A binder at this site faces a largely helical surface crowded with charged and polar side chains, with few hydrophobic ones among them. It has to bury what nonpolar surface there is while finding partners for both acids and bases. The target is the flagellar protein FliJ from Ruthenibacterium, and the binder is a nanobody. All structures and binding outcomes here come from computation, and none has been measured.

Target sequence: MKKFEFSLQKMQRYKQQILDKEKALLAALQNKRDRIQNQIAGLEAFLVEQSHELQARQAKGMSAAELAGHNFIVQNTRTRLEDLRLELLNAEKELEEQRKIVMQASQEVKSIDKLEEKQLEEYQLEASRAENEERMEMLTMTK

Starting nanobody: QVQLQESGGGLVQAGGSLRLSCAASGNVFFLSIMGWYRQAPGKEREFVAAISRRGKPAYADSVKGRFTISRDNAKNTVYLQMNSLKPEDTAVYYCASGKEDYWGQGTQVTVSS

A model of the two together, with the target as the first chain:
């Protein structure tokens, strides 16, 4: 009896390769989003630290130049945070679009895999028929 | 090019157990269905078991309930657990991929009464 061969094996392999590539891109986009989130968290923590440092320095007396320097650093940090928050929004949009692409590719692989399983069930039935025919032939040989 | 290497065959008493392994080497991204086939002396090669890409098994009637096929895609390996072995299971066991050109070298299983 010939071995089982899935009629759409090349298409199945192709669809799996597409899914694997899209999953790799999804992972890269997740890492990008996480890096932006970490940068935001770092700058937010820096602003909290600068607020506490300002309060301590004002209690000891602070020159106009020192206050202007602090305000410059804080304003630049806030501007950078605004830019990062926009970058995060765009990264999250890319990530959501990629999740949909992976979901669709995954569904296509599952559909072909189910067809493979159906053809394997048909092959198993054919093998069962062949075994029954051999058993019947063996009984006629034993007389 | 994909190479298949069977192992785990041997001599065993009737009622005993063996576990066959089939390791695939080379480009394993193209393995879809893996199967086990056997050939006894003077007989044609016959189907034993196959397992789909997602792990759904199929069995010949003669081995159902006694043999279990499984796969570990991370190791590119397919297993055949053979329990309650009978002398009629004596054969060379071959591993095959979904393509006709990819057969292993075979491993001898001998079941003594």
């Amino acid at each position: 009896m010939k071995k089982f061969e899935f009629s759409l094996q090349k298409m199945q392999r192709y669809k799996q390769q597409i899914l694997d590539k899209e999953k790799a891109l999804l992972a890269a986009l997740q890492n990008k989003r996480d890096r932006i989130q970490n940068q935001i968290a770092g700058l937010e923590a820096f602003l909290v630290e600068q607020s506490h440092e300002l309060q301590a320095r004002q209690a000891k007396g602070m020159s106009a130049a020192e206050l202007a320097g602090h305000n410059f650093i804080v304003q630049n940090t806030r501007t950078r945070l605004e830019d990062l928050r926009l970058e995060l929004l765009n990264a999250e949009k890319e990530l959501e679009e990629q999740r949909k692409i992976v979901m669709q590719a995954s569904q296509e692989v599952k559909s072909i895999d189910k067809l493979e399983e159906k053809q394997l069930e048909e092959y198993q039935l054919e093998a069962s028929r062949a075994e029954n025919e051999e058993r019947m032939e063996m009984l006629t040989m034993t007389k | 090019q994909v190479q298949l290497q069977e192992s785990g065959g041997g001599l065993v008493q009737a009622g005993g157990s063996l576990r066959l392994s089939c390791a695939a080497s080379g480009n394993v991204f193209f393995l879809s269905i893996m199967g086990w086939y056997r050939q006894a002396p003077g007989k044609e090669r016959e189907f034993v078991a196959a397992i789909s890409r997602r792990g759904k098994p199929a069995y010949a009637d003669s081995v159902k309930g006694r043999f279990t096929i499984s796969r570990d895609n991370a190791k590119n390996t397919v297993y055949l657990q053979m329990n309650s072995l009978k002398p009629e299971d004596t054969a060379v066991y071959y591993c095959a991929s979904g393509k006709e050109d990819y057969w292993g070298q075979g491993t001898q299983v001998t079941v003594s009464s």

Numbering runs sequentially along each chain, without an antibody scheme. At the start, the binder's CDR1 lies by target F4, Q9 and R13, and its CDR2 reaches Q12, Q16 and the helix from D113 to Q124. CDR3 and the framework surround target K3, and the framework also meets Y123 through E131. Each mutant is made from, and compared with, the best design so far, called the incumbent.

## Mutant 1: positions 30 and 52

Together, F30->Y and S52->T boost predicted affinity for the target. In CDR1, F30 rests against target R13 and makes a backbone hydrogen bond to it. Y30 gives up that bond but also reaches Q17. In CDR2, S52 hydrogen-bonds to target E117, whereas T52 nestles against E116, E117 and L120, and binder R54 gains a salt bridge to D113. Threonine's extra methyl group may improve the fit against the helix, though either substitution could account for the gain. Both are carried forward.

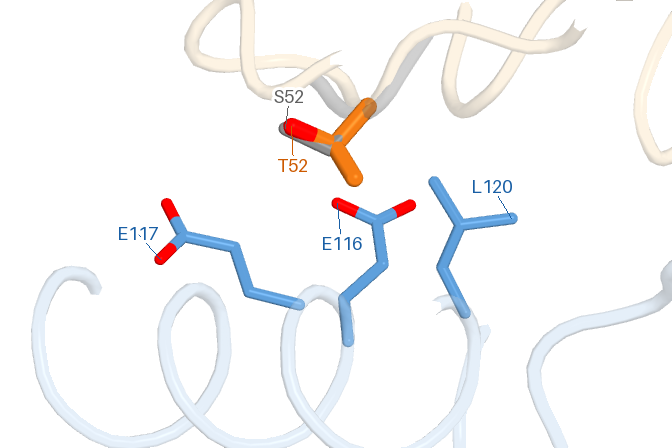
S52->T beside target E116, E117 and L120, with the old side chain in gray, the new one in orange and target residues in blue. In every panel, a dashed line is a polar contact in that particular model; only those that persist from model to model count as bonds in the text.

## Mutant 2: positions 29 and 52

F29->H with T52->R makes the nanobody bind far worse in the prediction, and no reliable bound arrangement emerges. Binder F29 has no steady target contact to lose, while T52 sits close against E116, E117 and L120. Arginine might seem a good partner for those glutamates, but it is probably too long for the space. The incumbent stays.

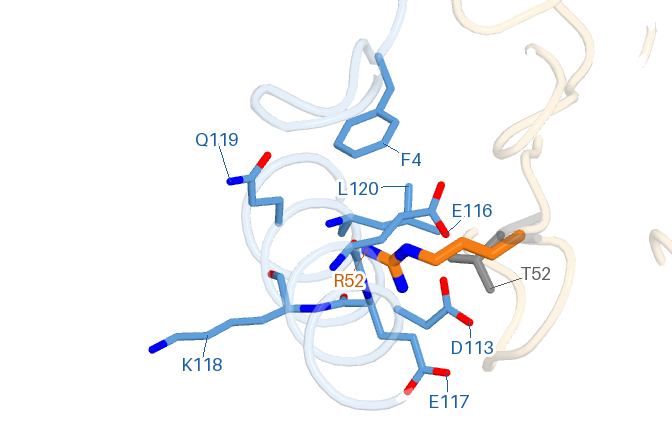
T52->R laid onto the earlier design's pose, near target E116, E117 and L120.

## Mutant 3: positions 52 and 58

With T52->R and A58->I applied, binding is expected to be greatly reduced. Again the model cannot place the binder with confidence. The recurrence of R52 strengthens the suspicion of crowding there. However, A58 in CDR2 already touches target L120 and Q124, so a branched isoleucine could also push the surfaces apart. Neither substitution is kept.

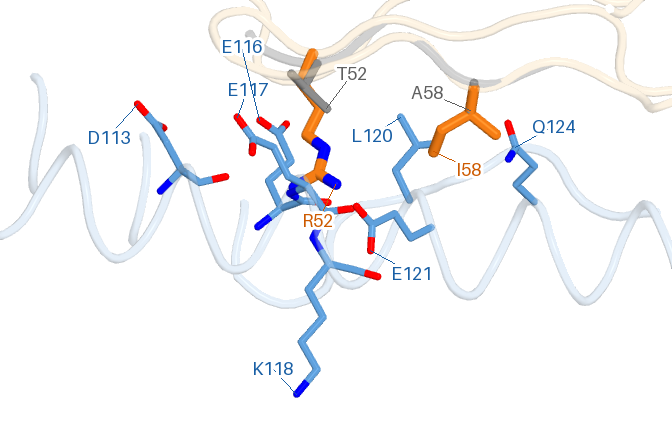
T52->R and A58->I laid onto the earlier design's pose, near target E116, E117, L120 and Q124.

## Mutant 4: positions 29, 58 and 98

The variant assessed here carries F29->R, A58->I and G98->N, and its predicted binding is far weaker than the incumbent's. It has no dependable pose from which to read new contacts. G98 in CDR3 only grazes target K3, F4, E5 and Q9, but asparagine adds bulk and restricts the backbone. R29 adds a positive charge to a loop near target R13, and I58 is again suspect. The causes cannot be separated, and the incumbent stands.

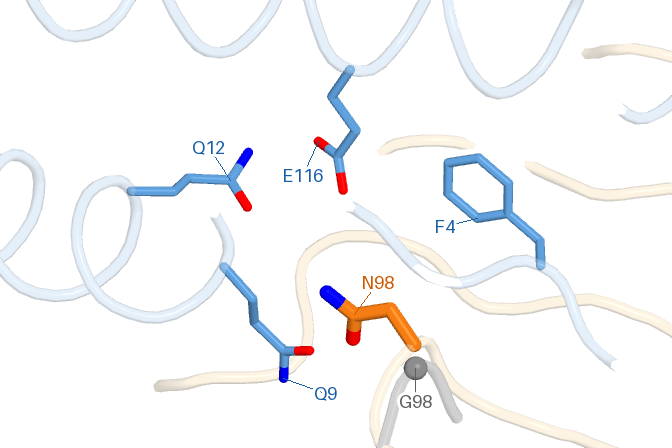
G98->N near target F4, Q9, Q12 and E116.

## Mutant 5: positions 50 and 102

The pair A50->L and Y102->H raises computed affinity. A50 in CDR2 only brushes target L120, whereas L50 reaches F4, L120 and Y123, plausibly filling a gap over this hydrophobic patch. In CDR3, H102 makes a backbone hydrogen bond to target K3, which Y102 scarcely meets. Binder S32 and Y37 gain hydrogen bonds to E116 and Y123 respectively, while T52 loses contact with the glutamates. The substitutions are not tested apart, and both enter the incumbent.

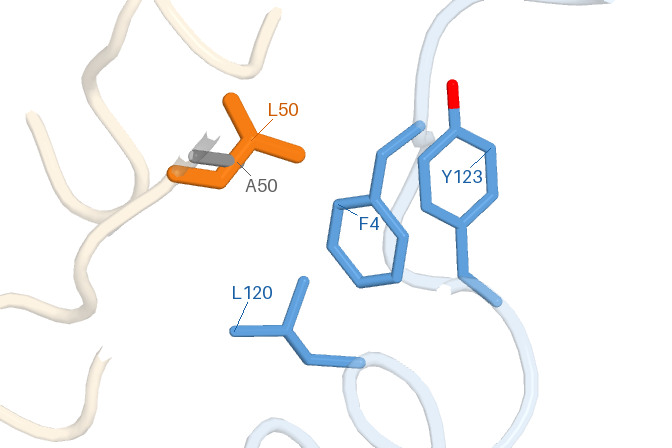
A50->L with target F4, L120 and Y123.

## Mutant 6: positions 30, 99 and 100

Y30->H, K99->Q and E100->T leave the nanobody binding about the same in the model. Y30 lies along target R13, Q16 and Q17, while H30 keeps Q16 and hydrogen-bonds to D20. In CDR3, Q99 removes a positive charge close to target R13. T100 retains the hydrogen bond that E100 makes to target K3, as it comes from the backbone. These positions seem tolerant, unless gains and losses cancel. The incumbent is retained.

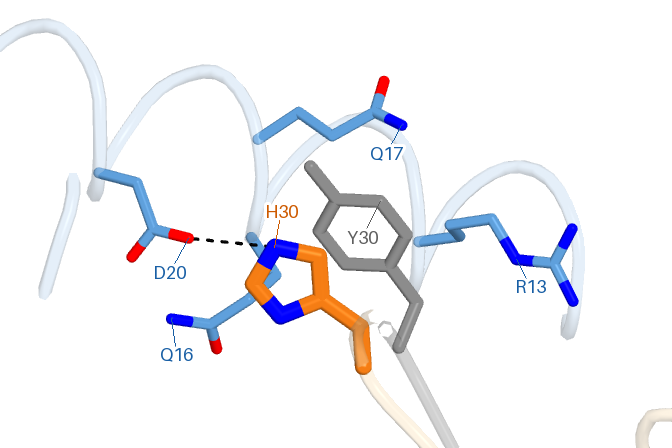
Y30->H beside target R13, Q16, Q17 and D20.

## Mutant 7: positions 32 and 58

With S32->G and A58->L applied, predicted binding drops sharply, and the complex has no credible geometry. Glycine removes the CDR1 hydroxyl available for hydrogen bonds to target Q12 and E116. Leucine, like isoleucine earlier, enlarges a side chain already touching L120 and Q124. Position 58 probably has little spare room, although it is never changed alone. Both substitutions are dropped.

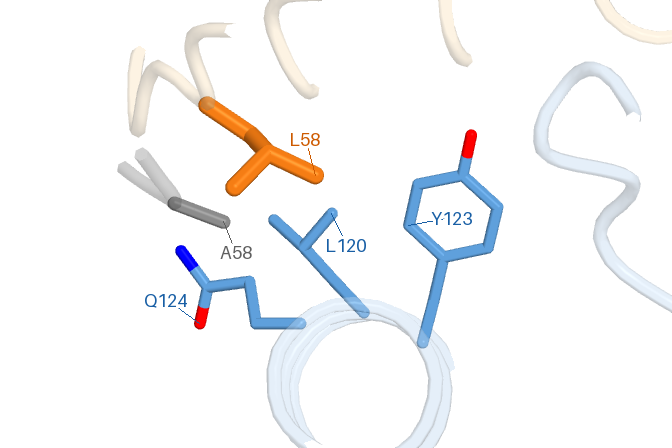
A58->L against target L120, Y123 and Q124.

## Mutant 8: positions 50, 53 and 59

This variant combines L50->F, R53->Q and Y59->D in CDR2, and its modelled binding is much weaker than the incumbent's. No trustworthy pose is found. A rigid phenyl ring may overfill the space that L50 occupies by target F4, L120 and Y123. R53 has only marginal contact with Q16 in this incumbent, and Y59 bonds to Q124 through its backbone. Aspartate could disturb that backbone or add unwelcome charge near an acidic helix. None is carried forward.

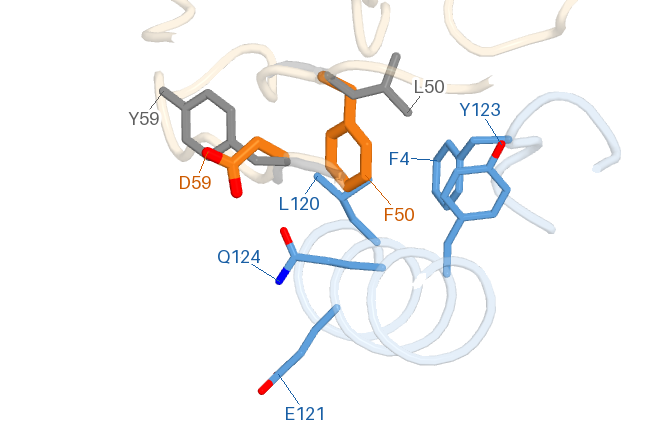
L50->F and Y59->D laid onto the earlier design's pose, near target F4, L120, Y123 and Q124.

## Mutant 9: positions 30, 33 and 50

The substitutions Y30->G, I33->W and L50->A boost predicted affinity. G30 abandons nearly all of the tyrosine's contact with target R13, Q16 and Q17, while neighboring F29 comes against Q16. W33 in CDR1 keeps the isoleucine's contacts with F4 and E116 and extends to K3. A50 retains only L120, and T52 regains its hydrogen bond to E117.

One reading is that bulk moves from position 50 to position 33, with the broad indole covering F4 and the alanine leaving it room. No single substitution can be credited, and the triple mutant becomes the incumbent.

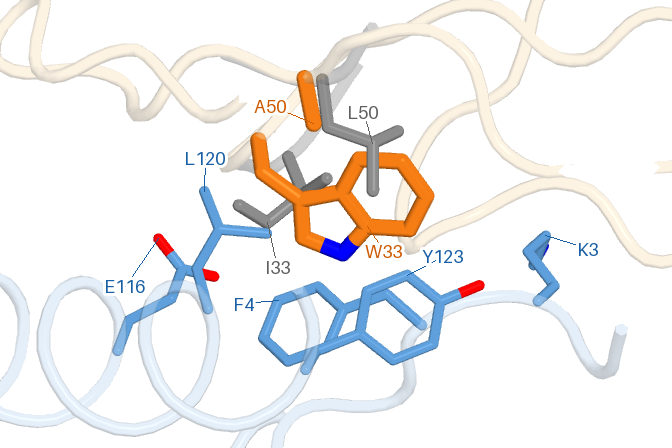
I33->W and L50->A among target K3, F4, E116, L120 and Y123.

## Mutant 10: positions 52 and 59

T52->K with Y59->I makes computed binding far worse, leaving the binder's placement unresolved. T52 both touches and hydrogen-bonds to target E117. Lysine fares like arginine, which suggests that opposite charge cannot compensate for excess length here. I59 might also disturb the backbone bond to target Q124. The incumbent is unchanged.

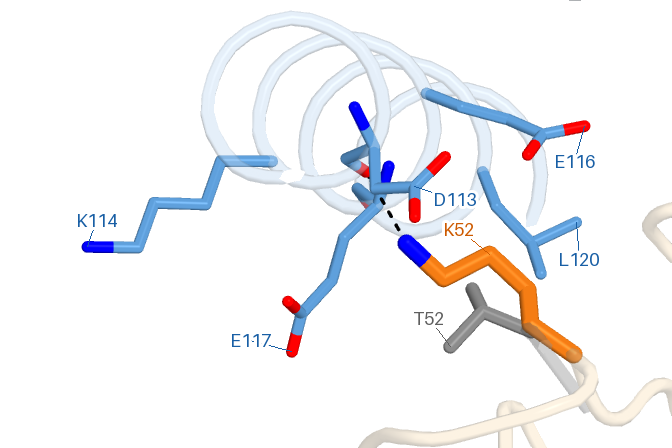
T52->K near target D113, K114, E116, E117 and L120.

## Mutant 11: positions 29, 33 and 52

With F29->Y, W33->I and T52->S applied, binding is predicted to be reduced. F29 lies against target Q16 and Q17. Y29 keeps Q17, hydrogen-bonds to D20 and makes a backbone bond to R13. I33 holds F4 and reaches L120 but loses K3, S52 makes only glancing contact, and binder Y37 loses its hydrogen bond to Y123. The losses around the smaller side chains appear to outweigh the tyrosine's new bonds, and the mutant is set aside.

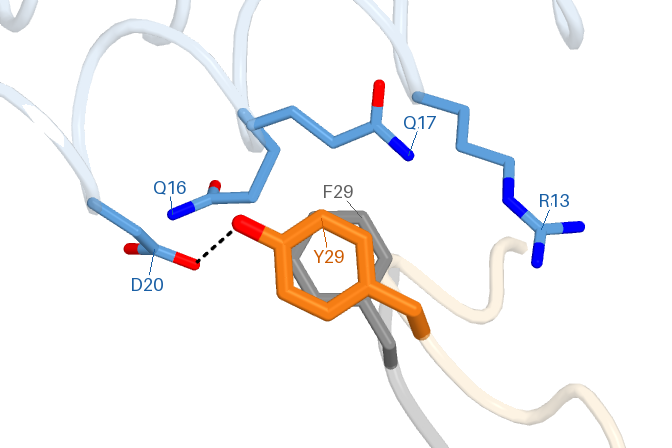
F29->Y beside target R13, Q16, Q17 and D20.

## Mutant 12: positions 29, 33 and 52

Here the variant is F29->S, W33->I and T52->S, and its expected binding is far weaker than the incumbent's. S29 has a backbone bond to target R13 but no longer covers Q16 or Q17. S52 keeps the bond to E117, while I33 again misses K3 and binder E100 loses its salt bridge to that lysine. Only position 29 differs from mutant 11, so tyrosine does better than serine in this background, probably because a ring can lie along the helix. The incumbent remains.

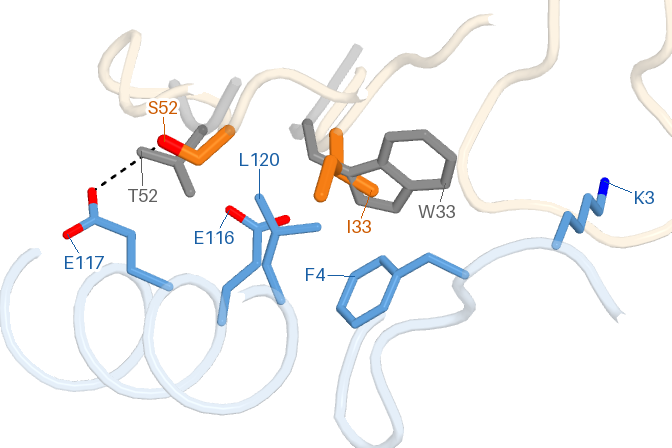
W33->I and T52->S with target K3, F4, E116, E117 and L120.

## Mutant 13: positions 29, 53 and 56

Combining F29->L, R53->N and K56->N compromises predicted affinity. L29 keeps target Q17 but loses Q16. R53 offers a hydrogen bond to Q16 and a salt bridge to D113, and the shorter, neutral N53 makes neither. N56 preserves the lysine's contact with E117 and adds a hydrogen bond, but T52 loses its own bond to that glutamate. Lost reach and charge are plausible causes, and nothing is carried forward.

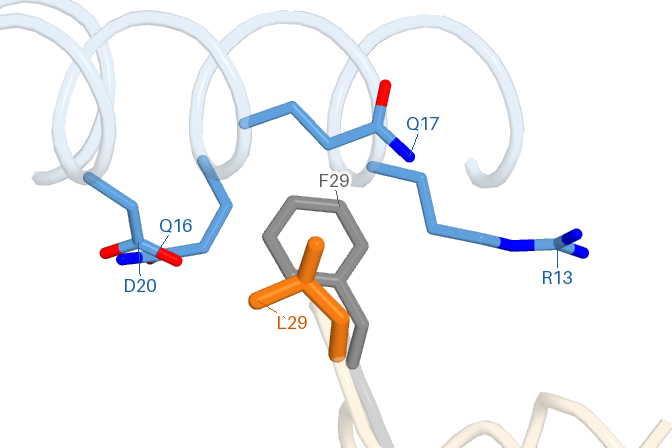
F29->L beside target R13, Q16, Q17 and D20.

## Mutant 14: positions 33 and 52

W33->I with T52->A makes the nanobody bind worse in the model. I33 touches target F4 and L120 but gives up K3 and E116. A52 has no hydroxyl for E117 and hardly meets the helix. As in mutants 11 and 12, the bond from binder Y37 to target Y123 disappears. This supports keeping W33 and T52, but all three mutants change both, so their shares are unknown. The incumbent holds.

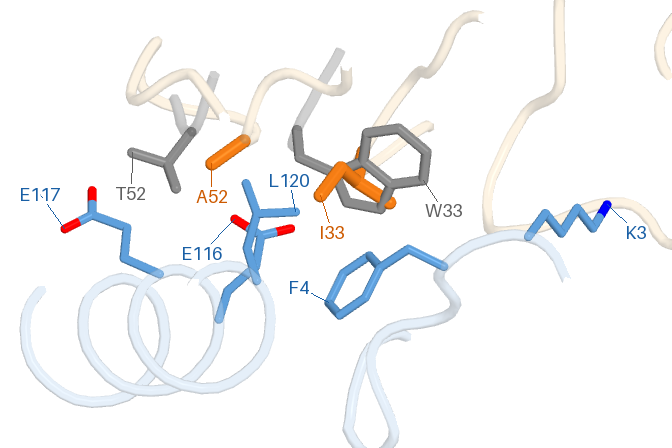
W33->I and T52->A with target K3, F4, E116, E117 and L120.

## Mutant 15: positions 54 and 96

With R54->D and A96->D applied, computed binding is greatly reduced. R54 in CDR2 stretches along target K110, D113 and K114 and forms a salt bridge to E117. D54 loses these contacts and puts negative charge beside D113 and E117, a likely source of repulsion. In CDR3, D96 forms a salt bridge to target K3, which A96 only skims, but W33 loses contact with K3 and E116. The new ion pair does not rescue the mutant, and it is discarded.

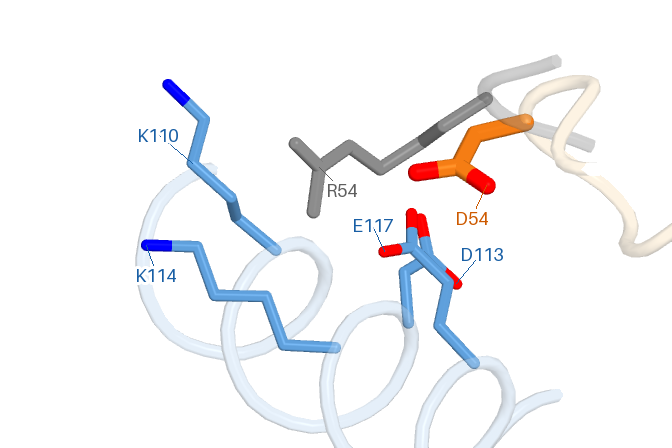
R54->D near target K110, D113, K114 and E117.

## The resulting design

The best design is mutant 9, which differs from the start by F30->G, I33->W, S52->T and Y102->H. It is predicted to bind far better than the starting nanobody, with moderate confidence in the modelled interface.

Final nanobody: QVQLQESGGGLVQAGGSLRLSCAASGNVFGLSWMGWYRQAPGKEREFVAAITRRGKPAYADSVKGRFTISRDNAKNTVYLQMNSLKPEDTAVYYCASGKEDHWGQGTQVTVSS

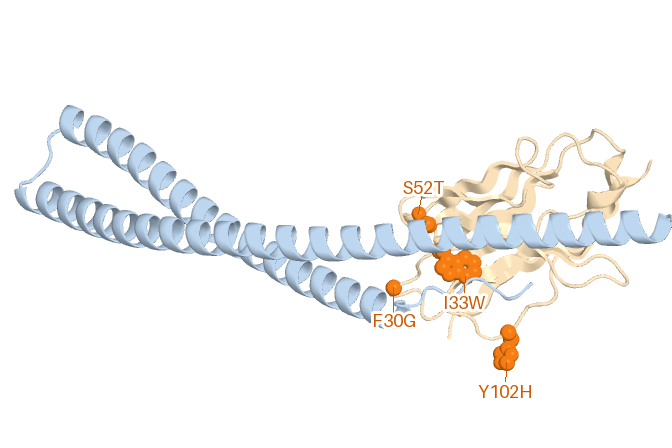
The final complex, with the target in pale blue, the binder in pale orange and side chains that differ from the start as orange spheres.

## What the target wants

The predictions favor covering the hydrophobic patch at target F4, L120 and Y123 without overfilling it, best achieved here by a large W33 paired with a small A50. Framework Y37 and F47 meet Y123, while Y37, W103 and CDR3 enclose target K3, partly through backbone hydrogen bonds. Along target Q16 and Q17, an aromatic ring at binder position 29 looks useful, whereas position 30 needs no side chain.

Against the acidic stretch at target D113, E116 and E117, the predictions favor small hydroxyl side chains at binder positions 32 and 52, with arginines at 53 and 54 where there is room to extend. They argue against long basic residues at 52, anything as bulky as leucine or isoleucine at 58, an acid at 54 and replacement of Y59. Each of these preferences is inferred from mutants with several substitutions.